# Reading a nanobody interface on a LysM protein

A tyrosine on one of the target's helices meets all three binding loops of the starting nanobody, CDR1, CDR2 and CDR3. The target is a LysM peptidoglycan-binding domain-containing protein from Actinomycetes, and the binder is a 115-residue VHH.

Target sequence: MASKHTTARGETLSGIAQDYYGDASLYPMIALVNKIANPDIIRVGQVLIIPDIGPDAPRHRVISGDTLSKLARRYYGDATLYDVIAIANSIPNPDRIDVGEVLIIPDIT

Starting binder: QLQLVESGGGLVQAGGSMRLSCAASRNVFNFYLGWHRQAPGKQRELVAKIFFSLTDYADSVKGRFTISRDNTKNTVYLQMNSLKVEDTAVYYCAAHDALRGRTYWGQGTQVTVSS

This is the structural model for those sequences.
């Protein structure tokens, strides 16, 4: 289940990612899910969805014909969120997923 | 260091189209990428930004310009359609590393739209 985070004065997306995930480099998952096209525009009191990648988040075993954008459309209703899945699974090229690979599907609900 | 090199500018007739390219010297996969422009005697202004699949545009170019990128070539593009004389400017590529809080700029490419 995703967390809701109300931003405080002086917070950054990378700092929030560090606090929730222990890894500041995961901030793009937060940016993408919250549609933050400009990182300078997070404001005090803004409520952010923090994707859940913990043990209760869905897992998906890749089958023939899967792409990350098809999976994002299936799980999120939004194919443009395919990079959320790529980042969570350390996939450097979103066009290359292997049949049989088990993917964490970040829970945004 | 990151180097950004713009190309594709030049002279184009009003109503025409042009595509700008910006090649990055290394991987910019997780950077906020964008195009800015500066007309003579004016301040530099944001034209378009892209971060993964998220895009944002200045109102003056919305519906006419499209930003895109090719991560395999470390390149960001600006497709400019229905060009107007008012679009005449030097166009700059920018890359913002939000993890380090640092912005890199290209040297610019001139776009001239003639009536």
């Amino acid at each position: 289940m995703a967390s809701k985070h109300t931003t405080a004065r002086g917070e950054t997306l990378s700092g929030i990612a560090q606090d929730y995930y222990g890894d500041a480099s995961l901030y793009p998952m937060i940016a993408l899910v919250n549609k933050i096209a400009n990182p300078d525009i997070i404001r005090v009191g803004q409520v952010l969805i923090i994707p859940d990648i913990g043990p209760d988040a869905p897992r998906h075993r890749v089958i023939s014909g899967d792409t990350l954008s098809k999976l994002a459309r299936r799980y999120y209703g939004d194919a443009t969120l395919y990079d959320v899945i790529a980042i969570a699974n350390s996939i450097p090229n979103p066009d290359r997923i292997d049949v049989g690979e088990v993917l964490i599907i970040p829970d945004i609900t | 260091q990151l180097q950004l090199v713009e190309s594709g500018g030049g002279l184009v007739q009003a109503g025409g189209s042009m595509r700008l390219s910006c090649a990055a010297s290394r991987n910019v996969f997780n950077f906020y990428l964008g195009w800015h422009r500066q007309a003579p005697g004016k301040q530099r202004e944001l034209v378009a930004k892209i971060f993964f699949s998220l895009t944002d545009y200045a109102d003056s170019v919305k519906g006419r310009f499209t930003i895109s990128r090719d991560n395999t070539k470390n390149t960001v593009y600006l497709q400019m359609n229905s060009l107007k004389v008012e679009d005449t400017a030097v166009y700059y590529c920018a890359a913002h590393d939000a993890l380090r809080g640092r912005t890199y700029w290209g040297q610019g490419t001139q776009v001239t739209v003639s009536s």

Every structure and binding outcome here comes from computational prediction, with nothing measured. Numbering is sequential along each chain and follows no antibody scheme.

The tyrosine is target Y27. Its helical stretch continues through P28, A31 and L32 into a loop running from K35 to D40, and target T80, D83 and I87 form an adjoining patch. Each design below modifies the incumbent, the best binder so far.

## Around Y27 and the edges of the site

Should the binder carry A98R, its predicted affinity for the target falls. The original alanine, in CDR3, rests against target Y27, whereas the arginine variant cannot be placed with confidence. A long, charged side chain may be hard to fit beside that ring, but there are no reliable new contacts to check.

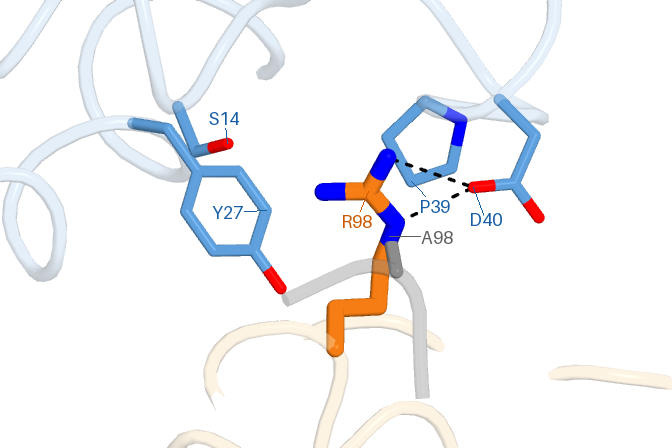
Binder substitution A98R, with the old side chain in gray, the new one in orange, and target S14, Y27, P39 and D40 in blue. Dashes in these pictures mark polar contacts in a single prediction; the description keeps to bonds found in a majority of the models.

Grafting N30F onto the incumbent leaves its modelled grip about the same. This CDR1 position hydrogen-bonds to target Y27 through its backbone both before and after. Either residue can supply a main-chain bond, which probably explains the tolerance. The starting binder remains the incumbent.

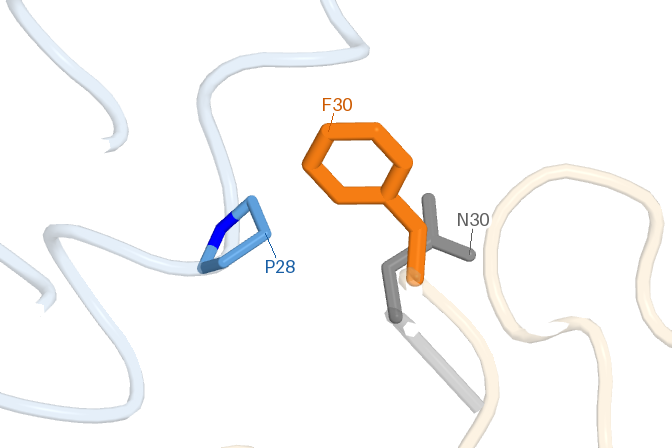
Binder substitution N30F beside target P28.

The F29K substitution boosts predicted affinity. The CDR1 phenylalanine has no consistent contact with the target, while the lysine hydrogen-bonds to the backbone of target P92. A flexible chain ending in an amino group is well suited to reaching a carbonyl oxygen. Binder K49 also comes to lie against target N38, so part of the gain may be indirect. F29K is carried forward.

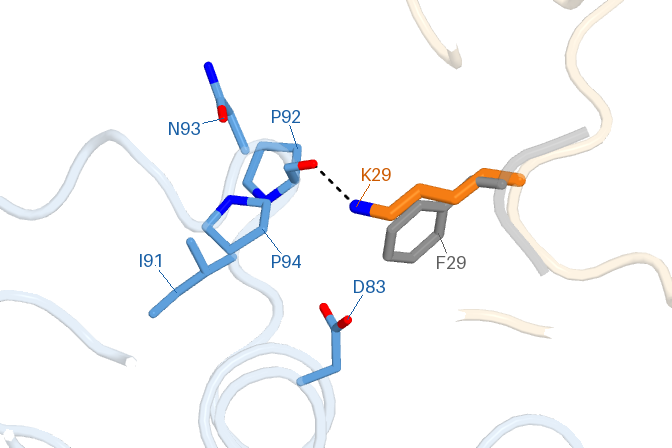
Binder substitution F29K with target D83 and I91 through P94.

The D56E variant is predicted to engage the target about as strongly as the incumbent does. The CDR2 aspartate only grazes target A37, and the longer glutamate grazes A37 and N38. The extra reach apparently buys no firm interaction in this setting, and D56 stays.

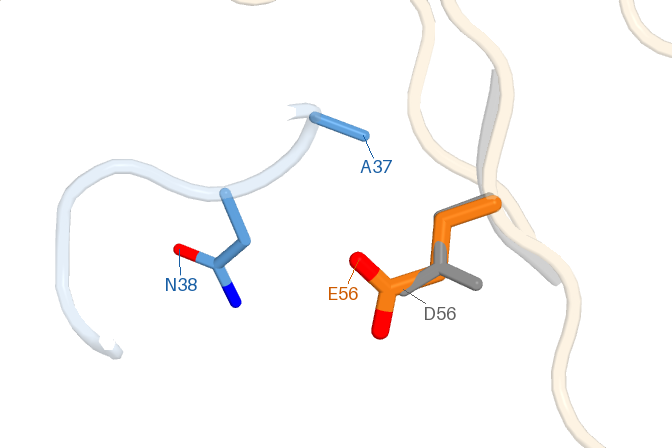
Binder substitution D56E beside target A37 and N38.

With A98P, the binder's affinity is expected to rise. Proline keeps the alanine's contact with target Y27, and the position gains a backbone hydrogen bond to target S14. Proline rings often sit well against aromatic faces, and their restricted backbone may hold CDR3 in a useful shape. Set beside the arginine result, this suggests a place for something compact and nonpolar. A98P joins F29K in the incumbent.

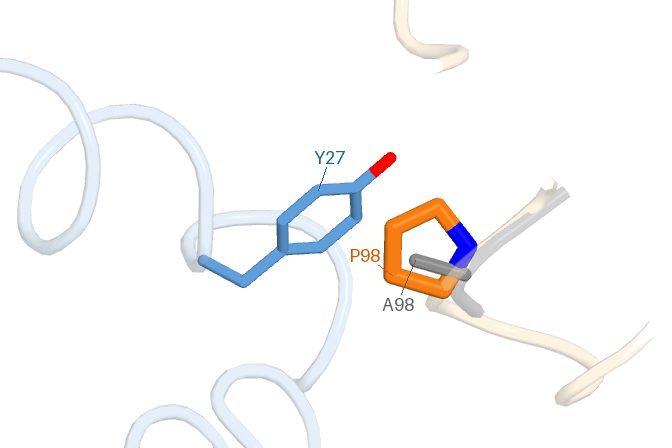
Binder substitution A98P beside target Y27.

## The helical face and the T80 patch

Adding S53F to the incumbent loosens its predicted grip. The CDR2 serine hydrogen-bonds to the backbone of target T80. Phenylalanine gives up that bond and lies against target L32, T80 and L81, while binder F51 picks up contact with L32. The added packing seems not to repay the loss of a well-placed hydroxyl, so S53 is retained.

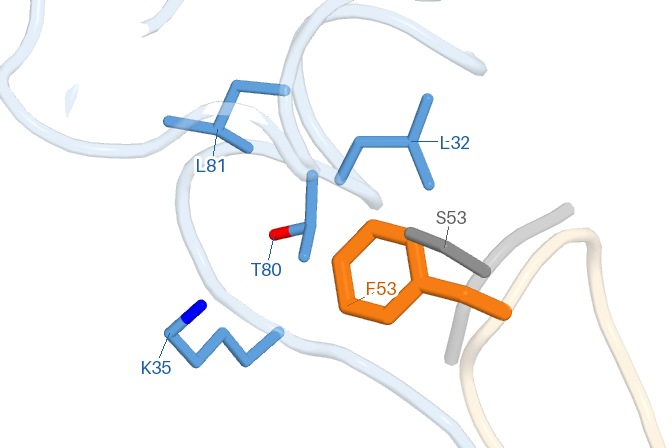
Binder substitution S53F with target L32, K35, T80 and L81.

The F51E substitution severely compromises computed affinity and is dropped. In the incumbent, this CDR2 ring covers target Y27, P28 and A31; with glutamate, no dependable binding arrangement emerges. That surface is largely nonpolar, so a carboxylate would probably shed its water without finding a compensating partner.

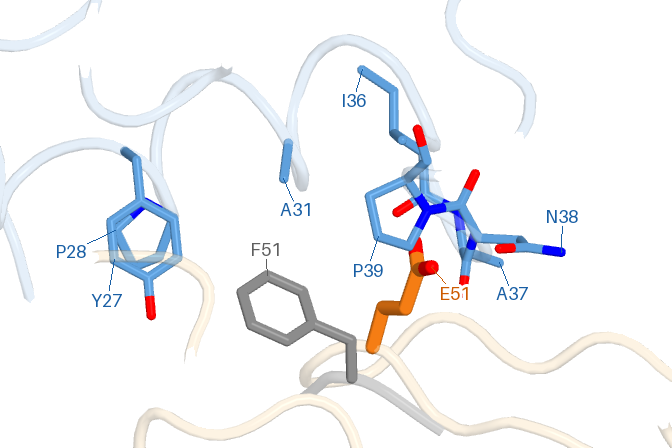
The binder's F51E variant laid onto the earlier design's pose, with target Y27, P28, A31 and I36 through P39.

## The loop from K35 to D40

The variant combining F31M and D56E is predicted to engage the target less strongly than the incumbent does. Binder position 31, in CDR1, only brushes target Y27 with either side chain, and position 56 stays in glancing contact with target A37 and N38. These contacts do not explain the loss. The earlier neutral result for D56E casts suspicion on F31M, but that comparison predates A98P and cannot settle the matter. The pair is not adopted.

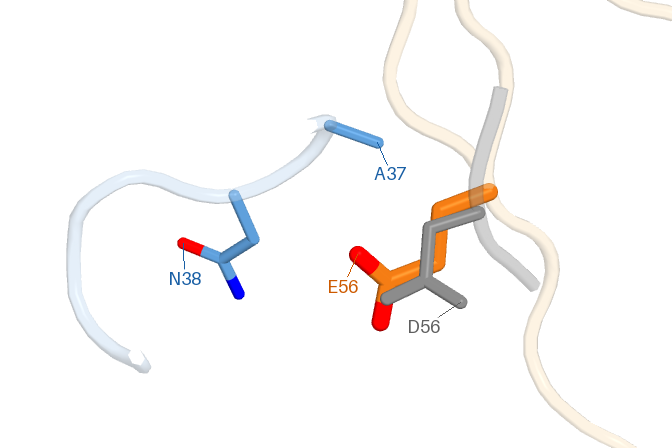
The D56E substitution of this paired design, with target A37 and N38.

Should the binder carry Y32W, its predicted affinity falls sharply. The CDR1 tyrosine hydrogen-bonds to the backbone of target I36 and nestles against A37 and P39. The tryptophan variant has no trustworthy placement. Although still aromatic, tryptophan is larger and lacks the hydroxyl, so it likely cannot reproduce that combination of fit and bonding. Y32 stays.

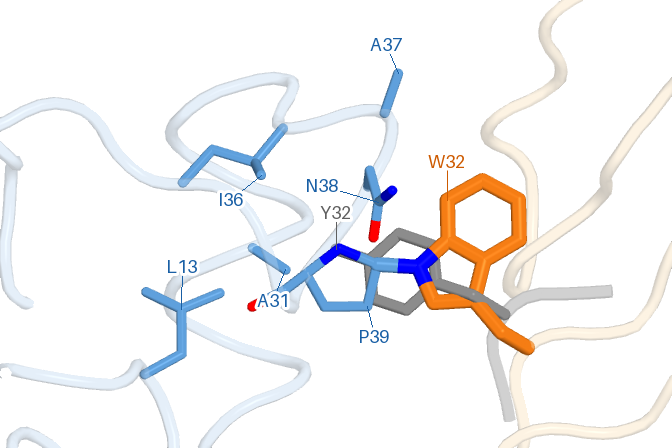
Binder substitution Y32W with target L13, A31 and I36 through P39.

Grafting D56E and H96Y together onto the incumbent improves its modelled grip. Where the aspartate only skims the loop, binder E56 now lies against target N38 and hydrogen-bonds to it. In CDR3, the histidine's faint contact with target P39 becomes real packing by tyrosine. Both pairings make chemical sense, since a carboxylate can accept a bond from an amide and an aromatic ring complements proline.

D56E brings no gain in its earlier appearances, so Y96 may supply the benefit or help E56 into position. Without H96Y alone, the credit cannot be divided. Both substitutions are carried forward.

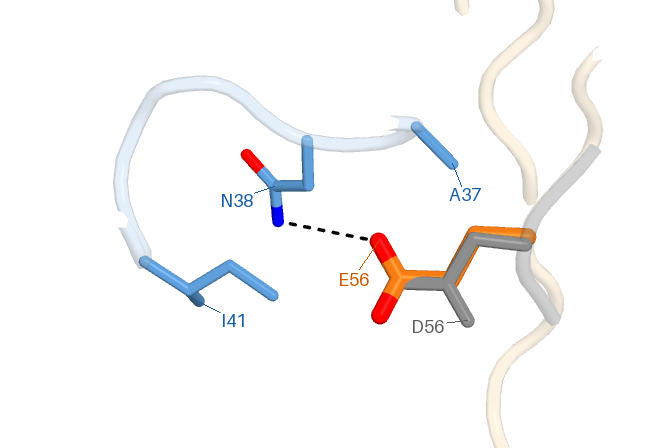
The D56E substitution of this paired design, with target A37, N38 and I41.

The K49Y substitution leaves predicted affinity roughly intact. In the incumbent, this CDR2 lysine both touches target N38 and hydrogen-bonds to it. Tyrosine loses the bond but spreads across N38 and P39, and binder Y32 gains contact with N38. The extra packing plausibly offsets the missing bond. With no clear advantage to the change, K49 remains.

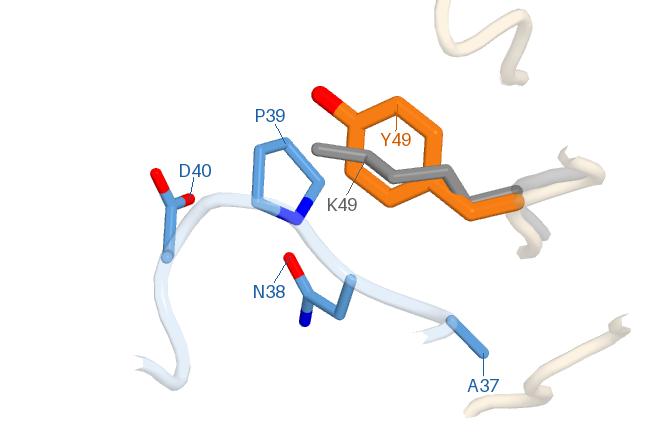
Binder substitution K49Y with target A37 through D40.

## Where CDR1 and CDR2 span helix and loop

The F51M variant is computed to engage the target far less strongly than the incumbent does. The phenylalanine's seat on target Y27, P28 and A31 gives way to an uncertain complex. Methionine is nonpolar, so charge cannot be the common reason that it and glutamate both fare poorly. The likelier requirement is a broad, rigid ring, and F51 is kept.

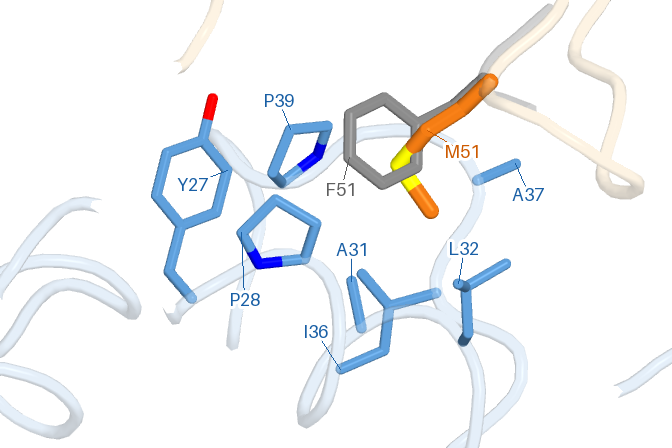
Binder substitution F51M with target residues including Y27, P28, A31 and L32.

If the binder carries S53G, its affinity is expected to fall. Glycine loses the hydrogen bond to the backbone of target T80 and makes no lasting contact in its place. It may also make CDR2 more flexible. Because a bulky replacement and a minimal one both do worse, the missing hydroxyl is the simplest shared explanation. The serine stays.

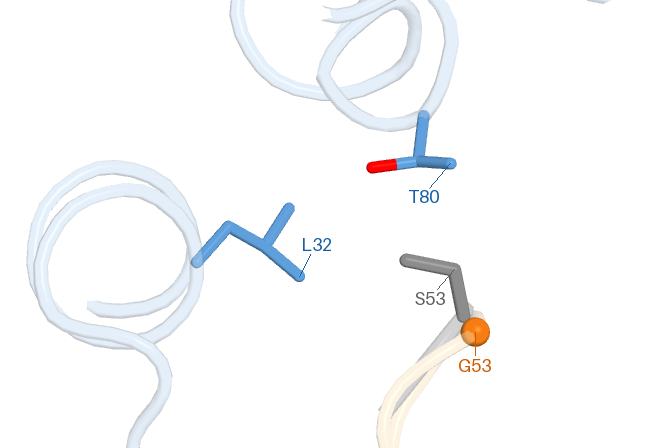
Binder substitution S53G with target L32 and T80.

Introducing Y32P into the incumbent greatly loosens its predicted grip, and the design is set aside. No convincing bound structure replaces the one in which tyrosine bonds to target I36 and lies along A37 and P39. Proline has neither the reach nor the hydroxyl, and it may distort the binder's backbone. Its benefit at binder position 98 evidently depends on the surroundings.

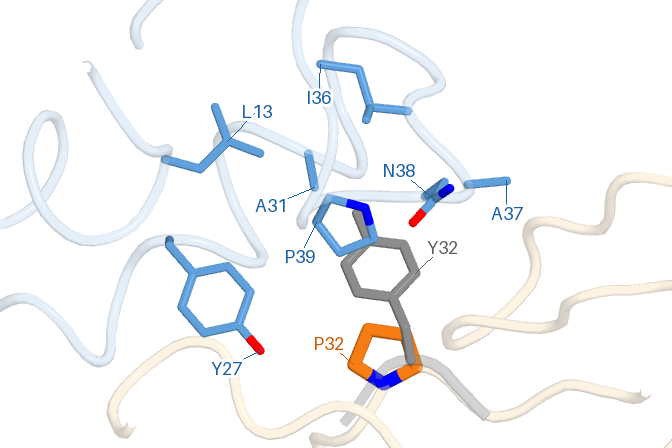
Binder substitution Y32P with target L13, Y27, A31 and I36 through P39.

The L54I substitution compromises modelled affinity. This CDR2 leucine spans target L32, K35, I36 and A37, where helix turns into loop. Isoleucine keeps these contacts except for I36. Elsewhere, binder K49 loses its packing against target N38, while binder N30 gains contact with target P28. Moving the branch closer to the backbone seems to alter the fit even at equal size, and L54 is retained.

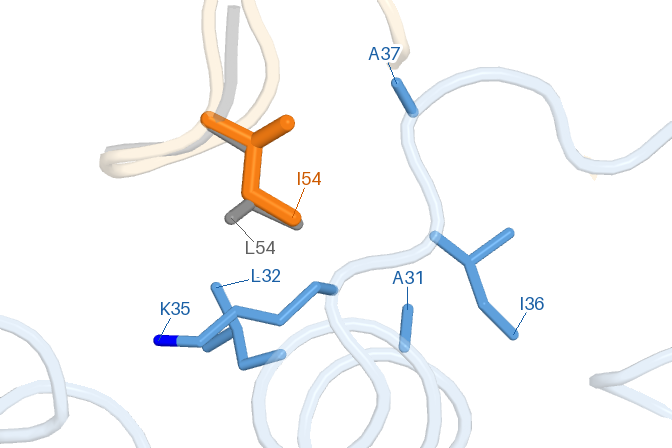
Binder substitution L54I with target A31, L32 and K35 through A37.

## Around P39 and D40

The variant with N30F and Y96R is predicted to engage the target far less strongly than the incumbent does. Binder position 30 keeps its backbone bond to target Y27. At position 96, arginine trades the tyrosine's packing on target P39 for a salt bridge with target D40, and binder E56 loses its hydrogen bond to target N38.

N30F is about neutral in the starting binder, which makes Y96R the likelier cause without isolating it. A salt bridge competes with water and may be worth less than the interactions given up here. Neither substitution is kept.

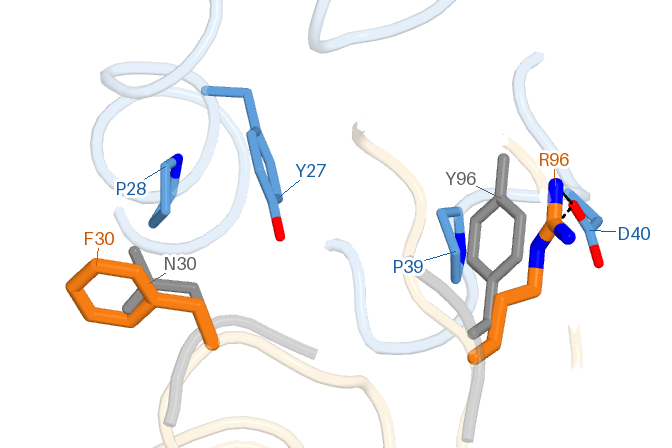
Binder substitutions N30F and Y96R with target Y27, P28, P39 and D40.

Should the binder carry Y32R, its computed affinity drops steeply. The tyrosine's bond to target I36 and packing against A37 and P39 give way to a complex too uncertain to interpret. Arginine can donate hydrogen bonds, but it is flexible and charged. Taken with tryptophan and proline, it suggests that this position needs tyrosine's particular shape and hydroxyl placement. The incumbent stands.

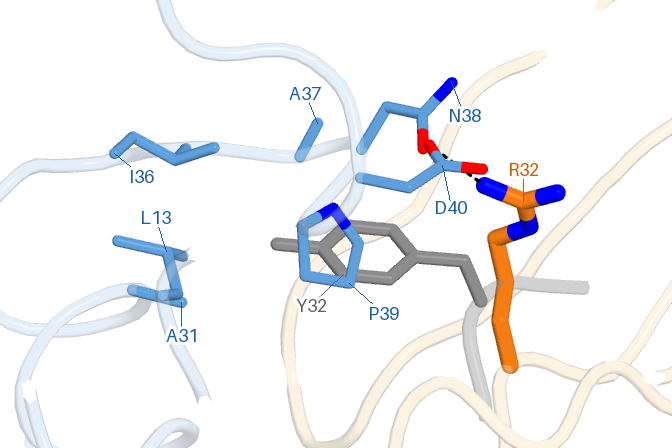
Binder substitution Y32R with target L13, A31 and I36 through D40.

## The whole interface

The best design overall carries F29K, D56E, H96Y and A98P. It is predicted to bind far better than the starting nanobody, although confidence in its modelled interface is only moderate.

Final binder: QLQLVESGGGLVQAGGSMRLSCAASRNVKNFYLGWHRQAPGKQRELVAKIFFSLTEYADSVKGRFTISRDNTKNTVYLQMNSLKVEDTAVYYCAAYDPLRGRTYWGQGTQVTVSS

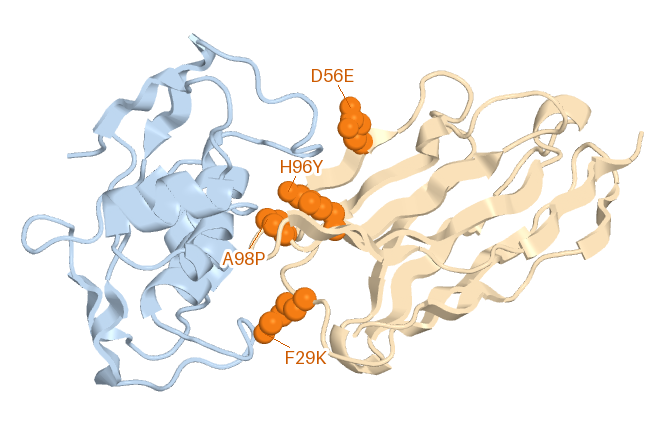
The final complex, with the target in pale blue, the binder in pale orange, and side chains that differ from the start as orange spheres.

The predictions favor a binder built around two aromatic residues: F51 on target Y27, P28 and A31, and Y32 bonded to the backbone of target I36. Beside them, they favor a serine at 53 for the backbone of target T80 and a leucine at 54 for the junction of helix and loop. Binder F52 covers target P28, L32, D83 and I87, and binder L99 lies on target A24, S25 and Y27, but neither is varied, so their preferences remain unknown.

Around this core, the favored binder has a lysine at 29 reaching target P92, a proline at 98 against target Y27, and the pairing of E56 and Y96 on target N38 and P39. Binder positions 30 and 49 each tolerate the aromatic replacement tried alone there.

The predictions argue against replacing F51 or Y32 even with broadly similar residues, removing the hydroxyl at 53, or shifting the branch at 54. They also disfavor arginine at 98, and the paired designs containing M31 or R96. On this target they reward closely fitted rings and well-placed hydrogen bonds over added bulk or a salt bridge gained at their expense.